The target is a BrnT family toxin from Pseudomonadota.

Target sequence: MDVRYELNGLSFVWDARKASINPLRHDGITFEQAATVFFDPLFRLVDASRHDEARDAVIGYDATARLLFVVHIERSDEVIRLISARRATQEERRTHEHS

Starting binder sequence: QKKEIIEALIQFFMSHFRDASSTSDFYRVFRKYISLAEDDDDDDDDDDFFEKFFNEIAKVFIDYFKKNGISEDTIEFHERLMKRAFKKIVRKAQ

The two are predicted to dock like this:
């Protein structure tokens, strides 16, 4: 079931089941917190495609200053679908901080 | 009023830039458009006024992104997101 979430002029959507599971799998990180990453002026877009699905990710700081890796799909109706969110790995952090 | 909308847009942008080294350039654009909004100008082309403001703010962002090594694909995504949020804030205030 899709959940719609509005934050500061951006529209997000996510699957309710994935949203309930994400904090259990990923250090308590919620999709509401992941949405705040899209307001980090220095977030970086990276390719996160899997097998037969094209996906993107952003690496950036959330509102509590955690560096997150947020998998999403940009929809044509100007809505961002959140798929998963986790802390960036140490390698991803080094690359982000030194690029 | 134009001034109130500009102030709301400034609040929005300021919430995301406290660590930016180029904050003075943002403040320069902010002061310019607050001053223009305070002029006794009953210009009916409000969309043009806000579009000009967005374009100047976007230029400051793009220069900042380039200085920080942000890829063109990432810059384009930032611009799309900023434009969506900008339009919503302007529309809500009207």
């Amino acid at each position: 079931m899709d959940v719609r979430y509005e934050l500061n002029g951006l529209s997000f959507v996510w699957d309710a089941r994935k949203a309930s599971i994400n904090p259990l799998r990923h250090d308590g990180i919620t999709f509401e917190q992941a949405a705040t990453v899209f307001f980090d002026p220095l977030f970086r877009l990276v390719d996160a495609s899997r097998h037969d699905e094209a996906r993107d990710a952003v690496i950036g700081y959330d509102a509590t200053a955690r560096l997150l890796f947020v998998v999403h799909i940009e929809r044509s109706d100007e809505v961002i679908r959140l798929i998963s969110a986790r802390r960036a790995t140490q390698e991803e952090r080094r690359t982000h901080e030194h690029s | 009023q134009k001034k109130e909308i500009i102030e709301a847009l400034i609040q929005f942008f300021m919430s995301h830039f406290r660590d930016a080294s180029s904050t003075s350039d943002f403040y320069r654009v902010f002061r310019k458009y607050i001053s223009l909004a305070e002029d006794d100008d009953d210009d009916d082309d409000d969309d043009d006024f806000f579009e000009k403001f967005f374009n100047e703010i976007a230029k400051v962002f793009i220069d900042y992104f380039k200085k920080n090594g942000i890829s063109e694909d990432t810059i384009e995504f930032h611009e799309r997101l900023m434009k969506r949020a900008f339009k919503k804030i302007v529309r809500k205030a009207q």

Nothing here is measured in the laboratory: every structure and every effect on binding is a model's prediction.

## Candidate 1: T74D

Does T74D improve the binder's recognition of the target?

Result: No, predicted recognition is worse than for the starting design, which serves as the reference. Binder T74, in helix 4, lies against target F43 and R44 and hydrogen-bonds to the L45 backbone. Aspartate leaves the binder without a reliable placement, perhaps because a charge is costly to bury here.

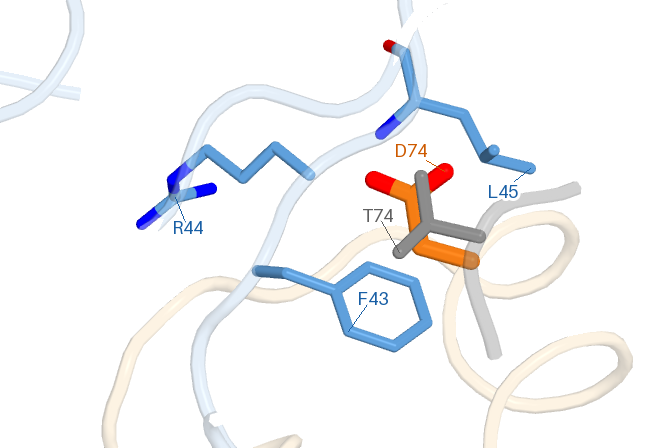
T74D near target F43, R44 and L45, with the old side chain gray, the new one orange and target residues blue. Throughout, dashed lines are the polar contacts of just the one model drawn; some don't hold up in repeat predictions, and the text doesn't count them.

## Candidate 2: H16V

Does H16V leave binding intact?

Result: Yes, predicted binding is essentially untouched, and the reference stays. Binder H16, in helix 1, rests on target F39 and hydrogen-bonds to its backbone. Valine keeps only the nonpolar contact, suggesting that the hydrogen bond is dispensable.

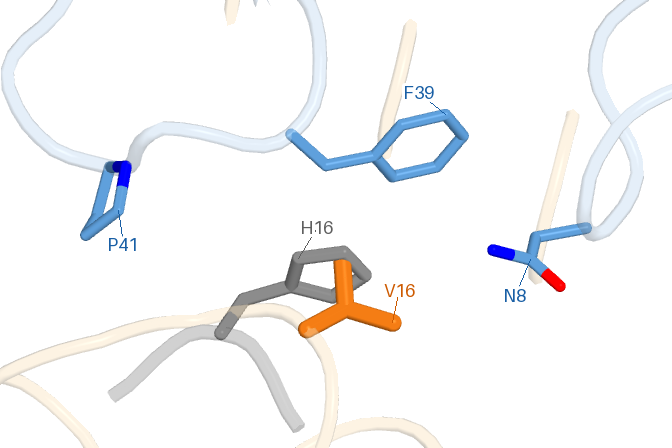
H16V with target N8, F39 and P41.

## Candidate 3: H78F

Is H78F likely to strengthen binding?

Result: No, it is predicted to weaken it greatly. Binder H78, in helix 4, sits against target P41 and F43 and hydrogen-bonds to the F43 backbone. The variant yields no trustworthy complex. Phenylalanine is larger and lacks histidine's ring nitrogens, so it may both crowd the site and leave a backbone group unpaired.

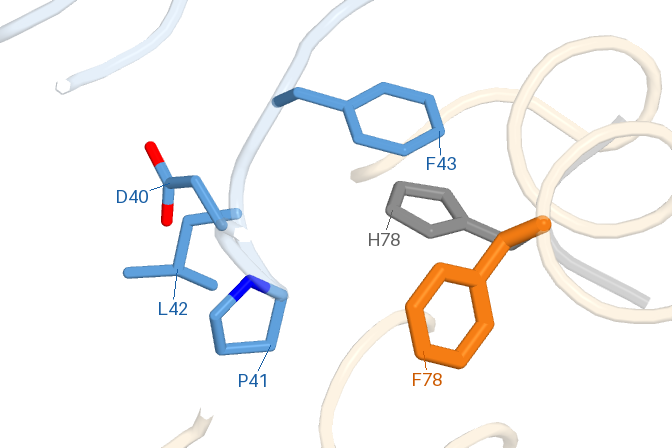
H78F beside target residues D40 through F43.

## Candidate 4: N68H

Does the N68H variant bind more tightly than the reference?

Result: No, it is expected to bind about as tightly and is not kept. At this helix 3 position, both residues touch target L42 and hydrogen-bond to target R44. That bond uses the binder's backbone, which probably explains why the side chain can change.

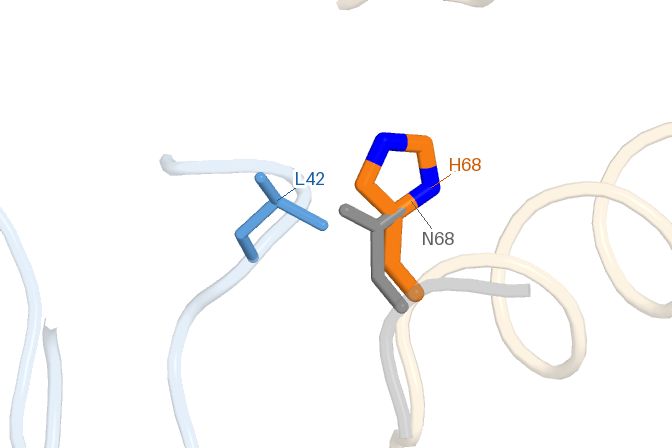
N68H next to target L42.

## Candidate 5: H16A

What verdict would you give H16A for binding?

Result: Neutral; predicted binding is flat, and the reference stands. Like valine, alanine gives up histidine's hydrogen bond but still reaches target F39. Even a methyl group seems sufficient in this design.

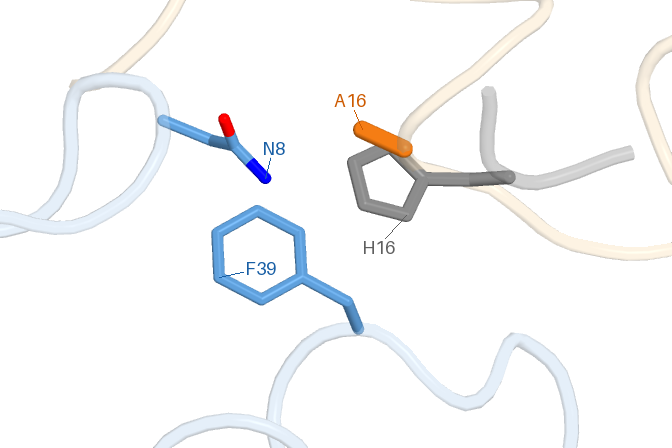
H16A with target N8 and F39, the old binder superimposed on the new pose.

## Candidate 6: F77R

Does F77R confer better recognition of the target?

Result: No, predicted recognition worsens sharply. From helix 4, binder F77 nestles among target F38, F43, L45, V58, H72 and E74. With arginine, the model finds no convincing way to seat the binder. Although a glutamate is nearby, this largely hydrophobic pocket probably suits an aromatic ring much better than a flexible, charged chain.

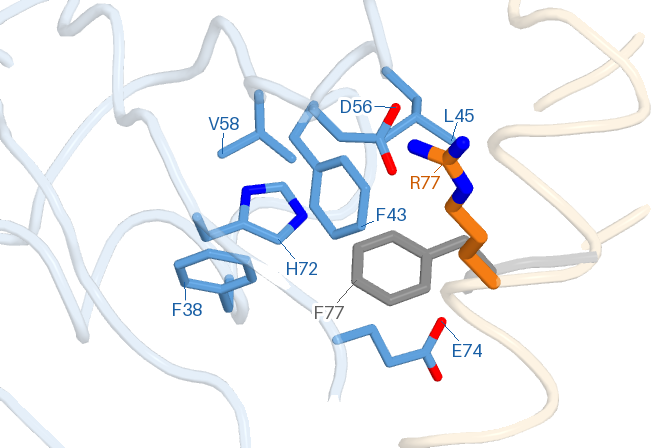
F77R among target F38, F43, L45, V58, H72 and E74, the variant overlaid on the earlier design's pose.

## Candidate 7: T74M

Does binding survive T74M?

Result: No, predicted binding is severely impaired. The binder's position again becomes uncertain. Methionine is uncharged, so charge cannot explain both failures here. Neither replacement has threonine's hydroxyl or compact, branched shape, which plausibly let it fit against target F43 and R44 while bonding to the L45 backbone.

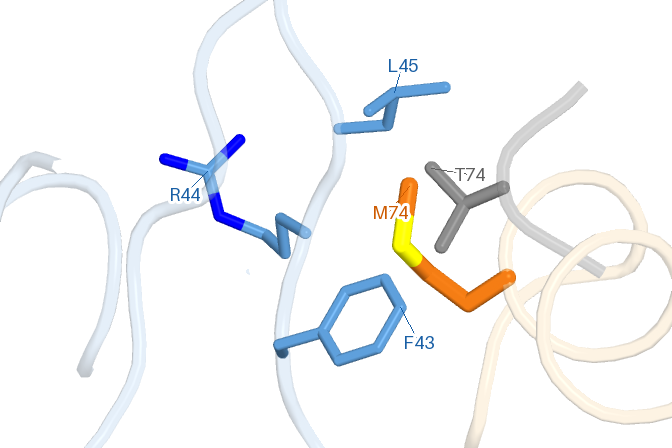
T74M alongside target F43, R44 and L45.

## Candidate 8: R84M

Is R84M likely to tighten binding?

Result: Yes, the model predicts tighter binding, and this candidate becomes the reference. Binder R84, in helix 4, forms a salt bridge with target E74 and leans on target E78. Methionine lies against both glutamates, while binder K87 gains a salt bridge to target E78. Since binder R80 already pairs with target E74, a second arginine may offer less than nonpolar packing does.

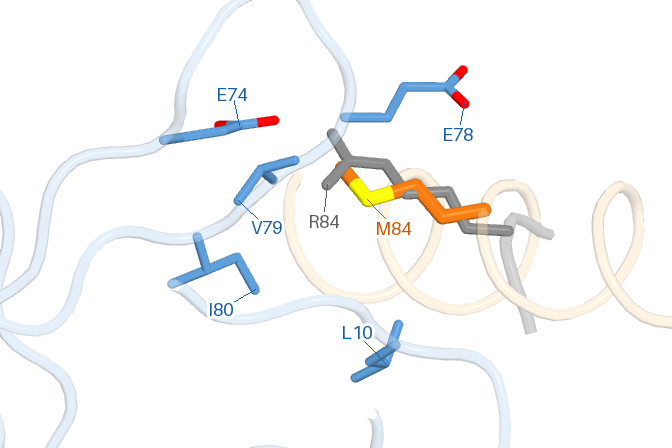
R84M with target L10, E74, E78 and I80.

## Candidate 9: F65L

Does the F65L variant hold the target more tightly than the reference does?

Result: Yes, it is predicted to bind more tightly, and it becomes the reference, carrying R84M with it. Binder F65, in helix 3, rests on target P41, whereas leucine only grazes target P41 and L42. Binder F61, a turn earlier, now meets that proline. The smaller side chain may let the helix settle more comfortably.

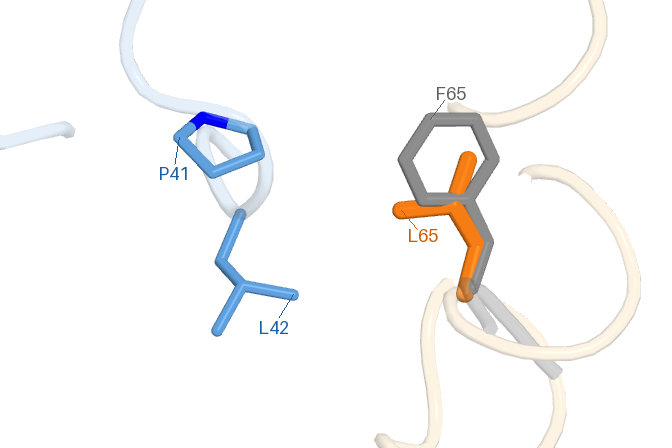
F65L near target P41 and L42.

## Candidate 10: G69Y

How would you judge G69Y for binding?

Result: Neutral; computed binding holds level, and the edit is dropped. Binder G69, in the loop after helix 3, hydrogen-bonds through its backbone to target R44. Tyrosine loses that bond and merely brushes target R44 and S99. The loop apparently has room for a ring but offers it little to grip.

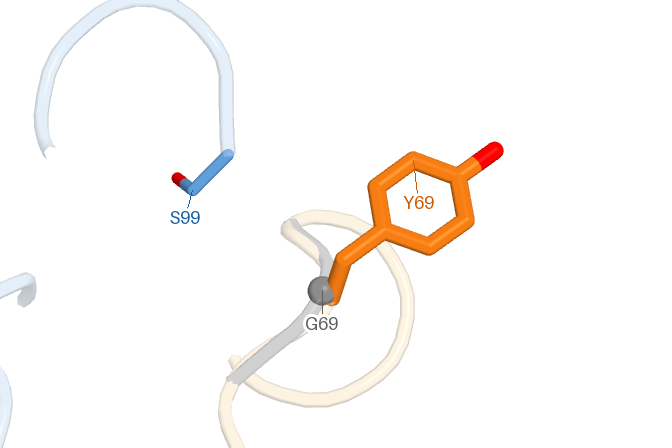
G69Y with target S99.

## Candidate 11: F17V

Does F17V improve recognition of the target?

Result: No; predicted recognition is essentially unaffected, so the reference stays. Binder F17, in the loop after helix 1, lies against target P41, which the shorter valine scarcely reaches. Binder F61 and H78 also contact that proline in the reference, perhaps making this ring expendable.

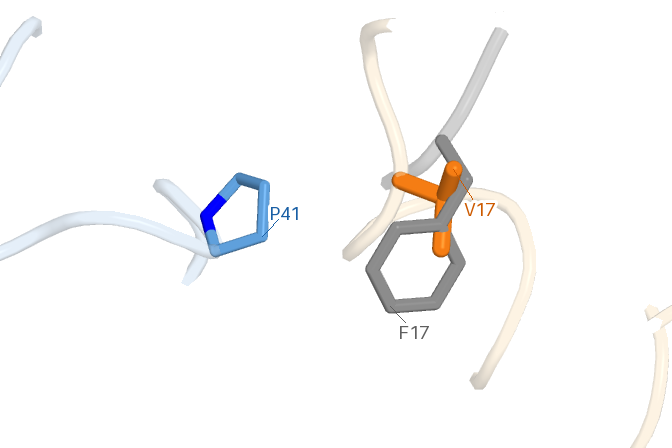
F17V beside target P41.

## Candidate 12: H16L

Is binding preserved with H16L?

Result: Yes, predicted binding is about the same, and the edit is not kept. Leucine touches target F39, as histidine does, now without a hydrogen bond. Binder S15 gains contact with target F39, binder Y64 with target P41, and binder H78 bonds to the P41 backbone. Meanwhile binder N68, G69 and I70 let go of target R44. These changes may roughly cancel.

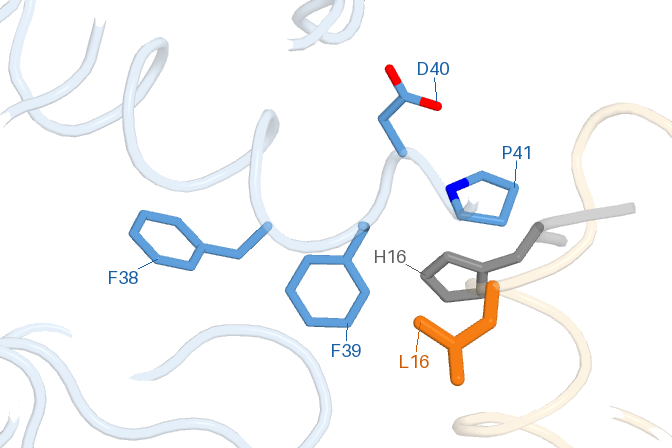
H16L with target F38, F39, D40 and P41.

## Candidate 13: F12D

Is F12D likely to strengthen binding?

Result: Yes, stronger binding is predicted, and F12D joins R84M and F65L in the new reference. Binder F12, in helix 1, lies against target N8 and F39. Aspartate gives up that packing and hydrogen-bonds to N8, whose amide is a natural partner for a carboxylate. Binder A85 also gains contact with target L10, and binder I89 with target N8, so removing the ring may help helix 4 approach.

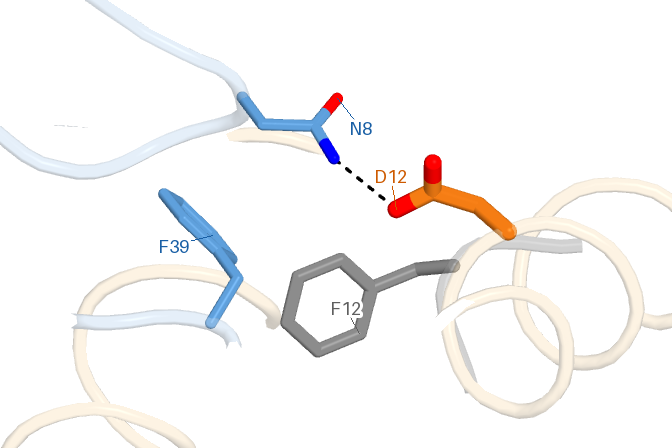
F12D near target N8 and F39.

## Candidate 14: A85M

Does the A85M variant bind more tightly than the reference?

Result: No, it is predicted to bind far less tightly. Binder A85, in helix 4, sits against target G9 and L10. Methionine keeps both contacts and reaches target F39, while binder M84 meets target L10 and binder K87 pairs with target E78. However, binder T74 loses its packing on target L45, and binder I89 leaves target N8. The added bulk may disturb the seating of the whole helix.

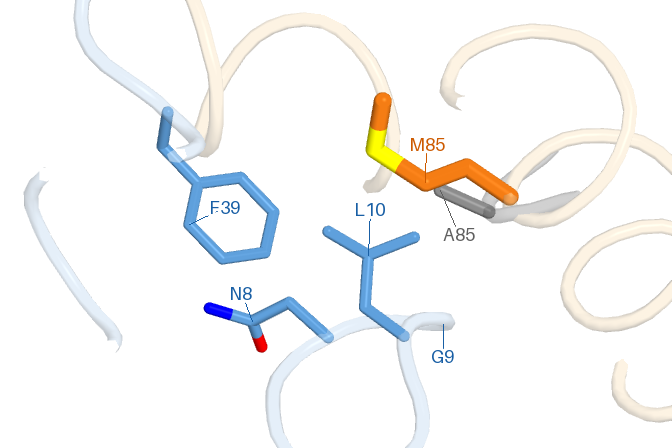
A85M among target N8, G9, L10 and F39.

## Candidate 15: H16V

What verdict would you give H16V in the current reference?

Result: Unfavourable; predicted binding goes down, although the same edit is neutral in the starting design. Valine now touches target P41 instead of F39, and binder M84 gains contact with target L10. Every neutral replacement so far keeps the F39 contact. Losing it may be costly now that binder F12 no longer covers that ring.

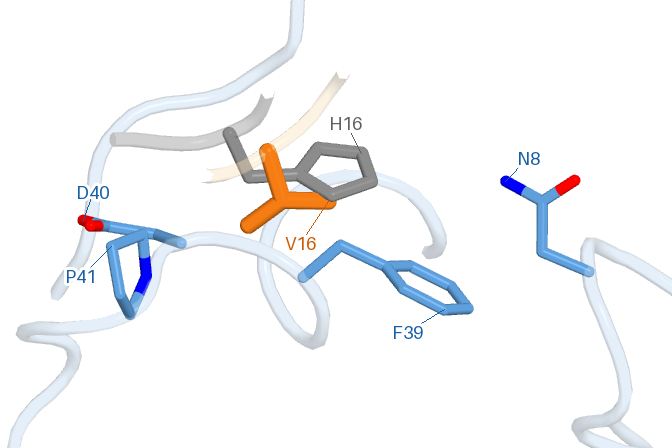
H16V with target N8, F39, D40 and P41.

## Candidate 16: H16F

Does H16F confer improved recognition?

Result: No; predicted recognition is about level, and the reference remains. Phenylalanine keeps histidine's contact with target F39 and adds target L10. Binder S15 also engages target N8 and F39. Perhaps offsetting this, binder F17 leaves target P41, binder I89 leaves target N8, and binder N68 loses its bond to target R44.

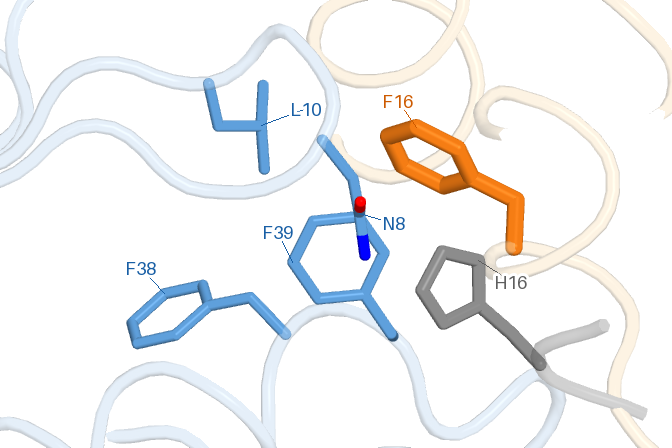
H16F with target N8, L10, F38 and F39, the old binder laid over the new pose.

## Candidate 17: R80H

Does R80H leave binding intact?

Result: No, predicted binding is heavily impaired. Binder R80, in helix 4, forms a salt bridge with target E74. Histidine still touches and hydrogen-bonds to that glutamate, but it is shorter and mostly uncharged. The charge pairing therefore seems important, perhaps especially since R84M has removed the other arginine partner.

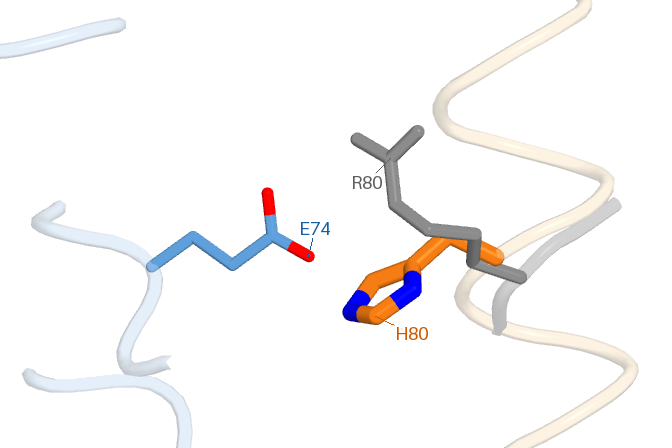
R80H facing target E74.

## Candidate 18: L65P

Is L65P likely to strengthen binding?

Result: No, it is expected to weaken it greatly. Both residues only skim target P41 and L42. Binder N68 and G69 lose their backbone bonds to target R44, while binder H16, Y64 and K87 gain contacts with target N8, P41 and E78, respectively. Contacts alone explain this poorly, since H16L loses the same bonds without penalty. Proline lacks a backbone NH and probably distorts helix 3.

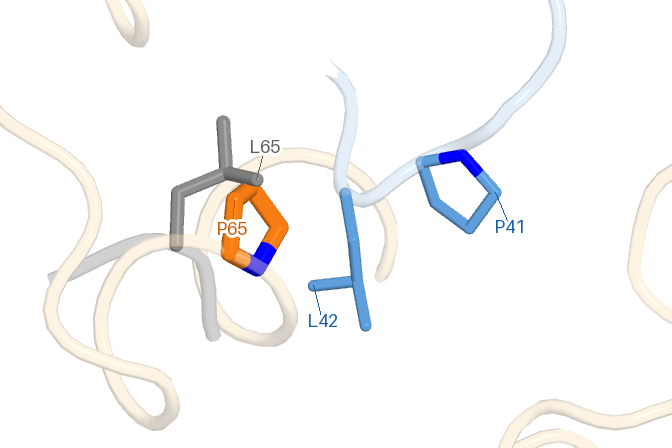
L65P beside target P41 and L42.

## The best design

Candidate 13, combining R84M, F65L and F12D, is the best overall. It is predicted to bind far better than the starting design, with a confidently modelled interface.

Final sequence: QKKEIIEALIQDFMSHFRDASSTSDFYRVFRKYISLAEDDDDDDDDDDFFEKFFNEIAKVFIDYLKKNGISEDTIEFHERLMKMAFKKIVRKAQ

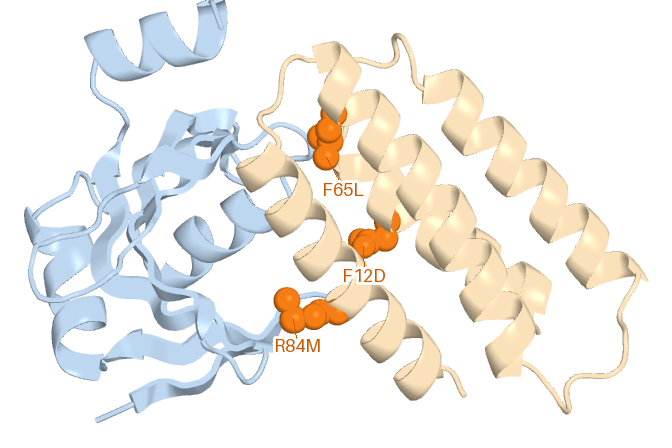
The final complex, with the target pale blue, the binder pale orange and side chains that differ from the start as orange spheres.

## What this target wants

The predictions favor an interface carried by binder helix 4. Binder F77 supplies an aromatic ring for the pocket around target F38, F43 and L45, with binder L81, never edited, packing alongside. Binder T74 and H78 combine close packing with hydrogen bonds to the target backbone, calling for a small hydroxyl-bearing residue and a polar ring. Position 80 favors arginine opposite target E74, while position 84 prefers methionine to a second arginine. Position 85 does best kept small against target G9 and L10. Binder K88, also untested, pairs with target E6 and S11.

Around this core, the predictions favor aspartate at binder position 12 to bond with target N8, and leucine at 65, where it may make room for binder F61 to reach target P41. Position 16 accepts varied side chains so long as they stay against target F39. Positions 17, 68 and 69 tolerate the replacements tried, without gain.

The predictions argue against aspartate or methionine at binder position 74, arginine at 77, phenylalanine at 78, histidine at 80, bulk at 85 and proline at 65. They also disfavor valine at 16 in the final design, showing that a harmless edit can become costly once other positions change.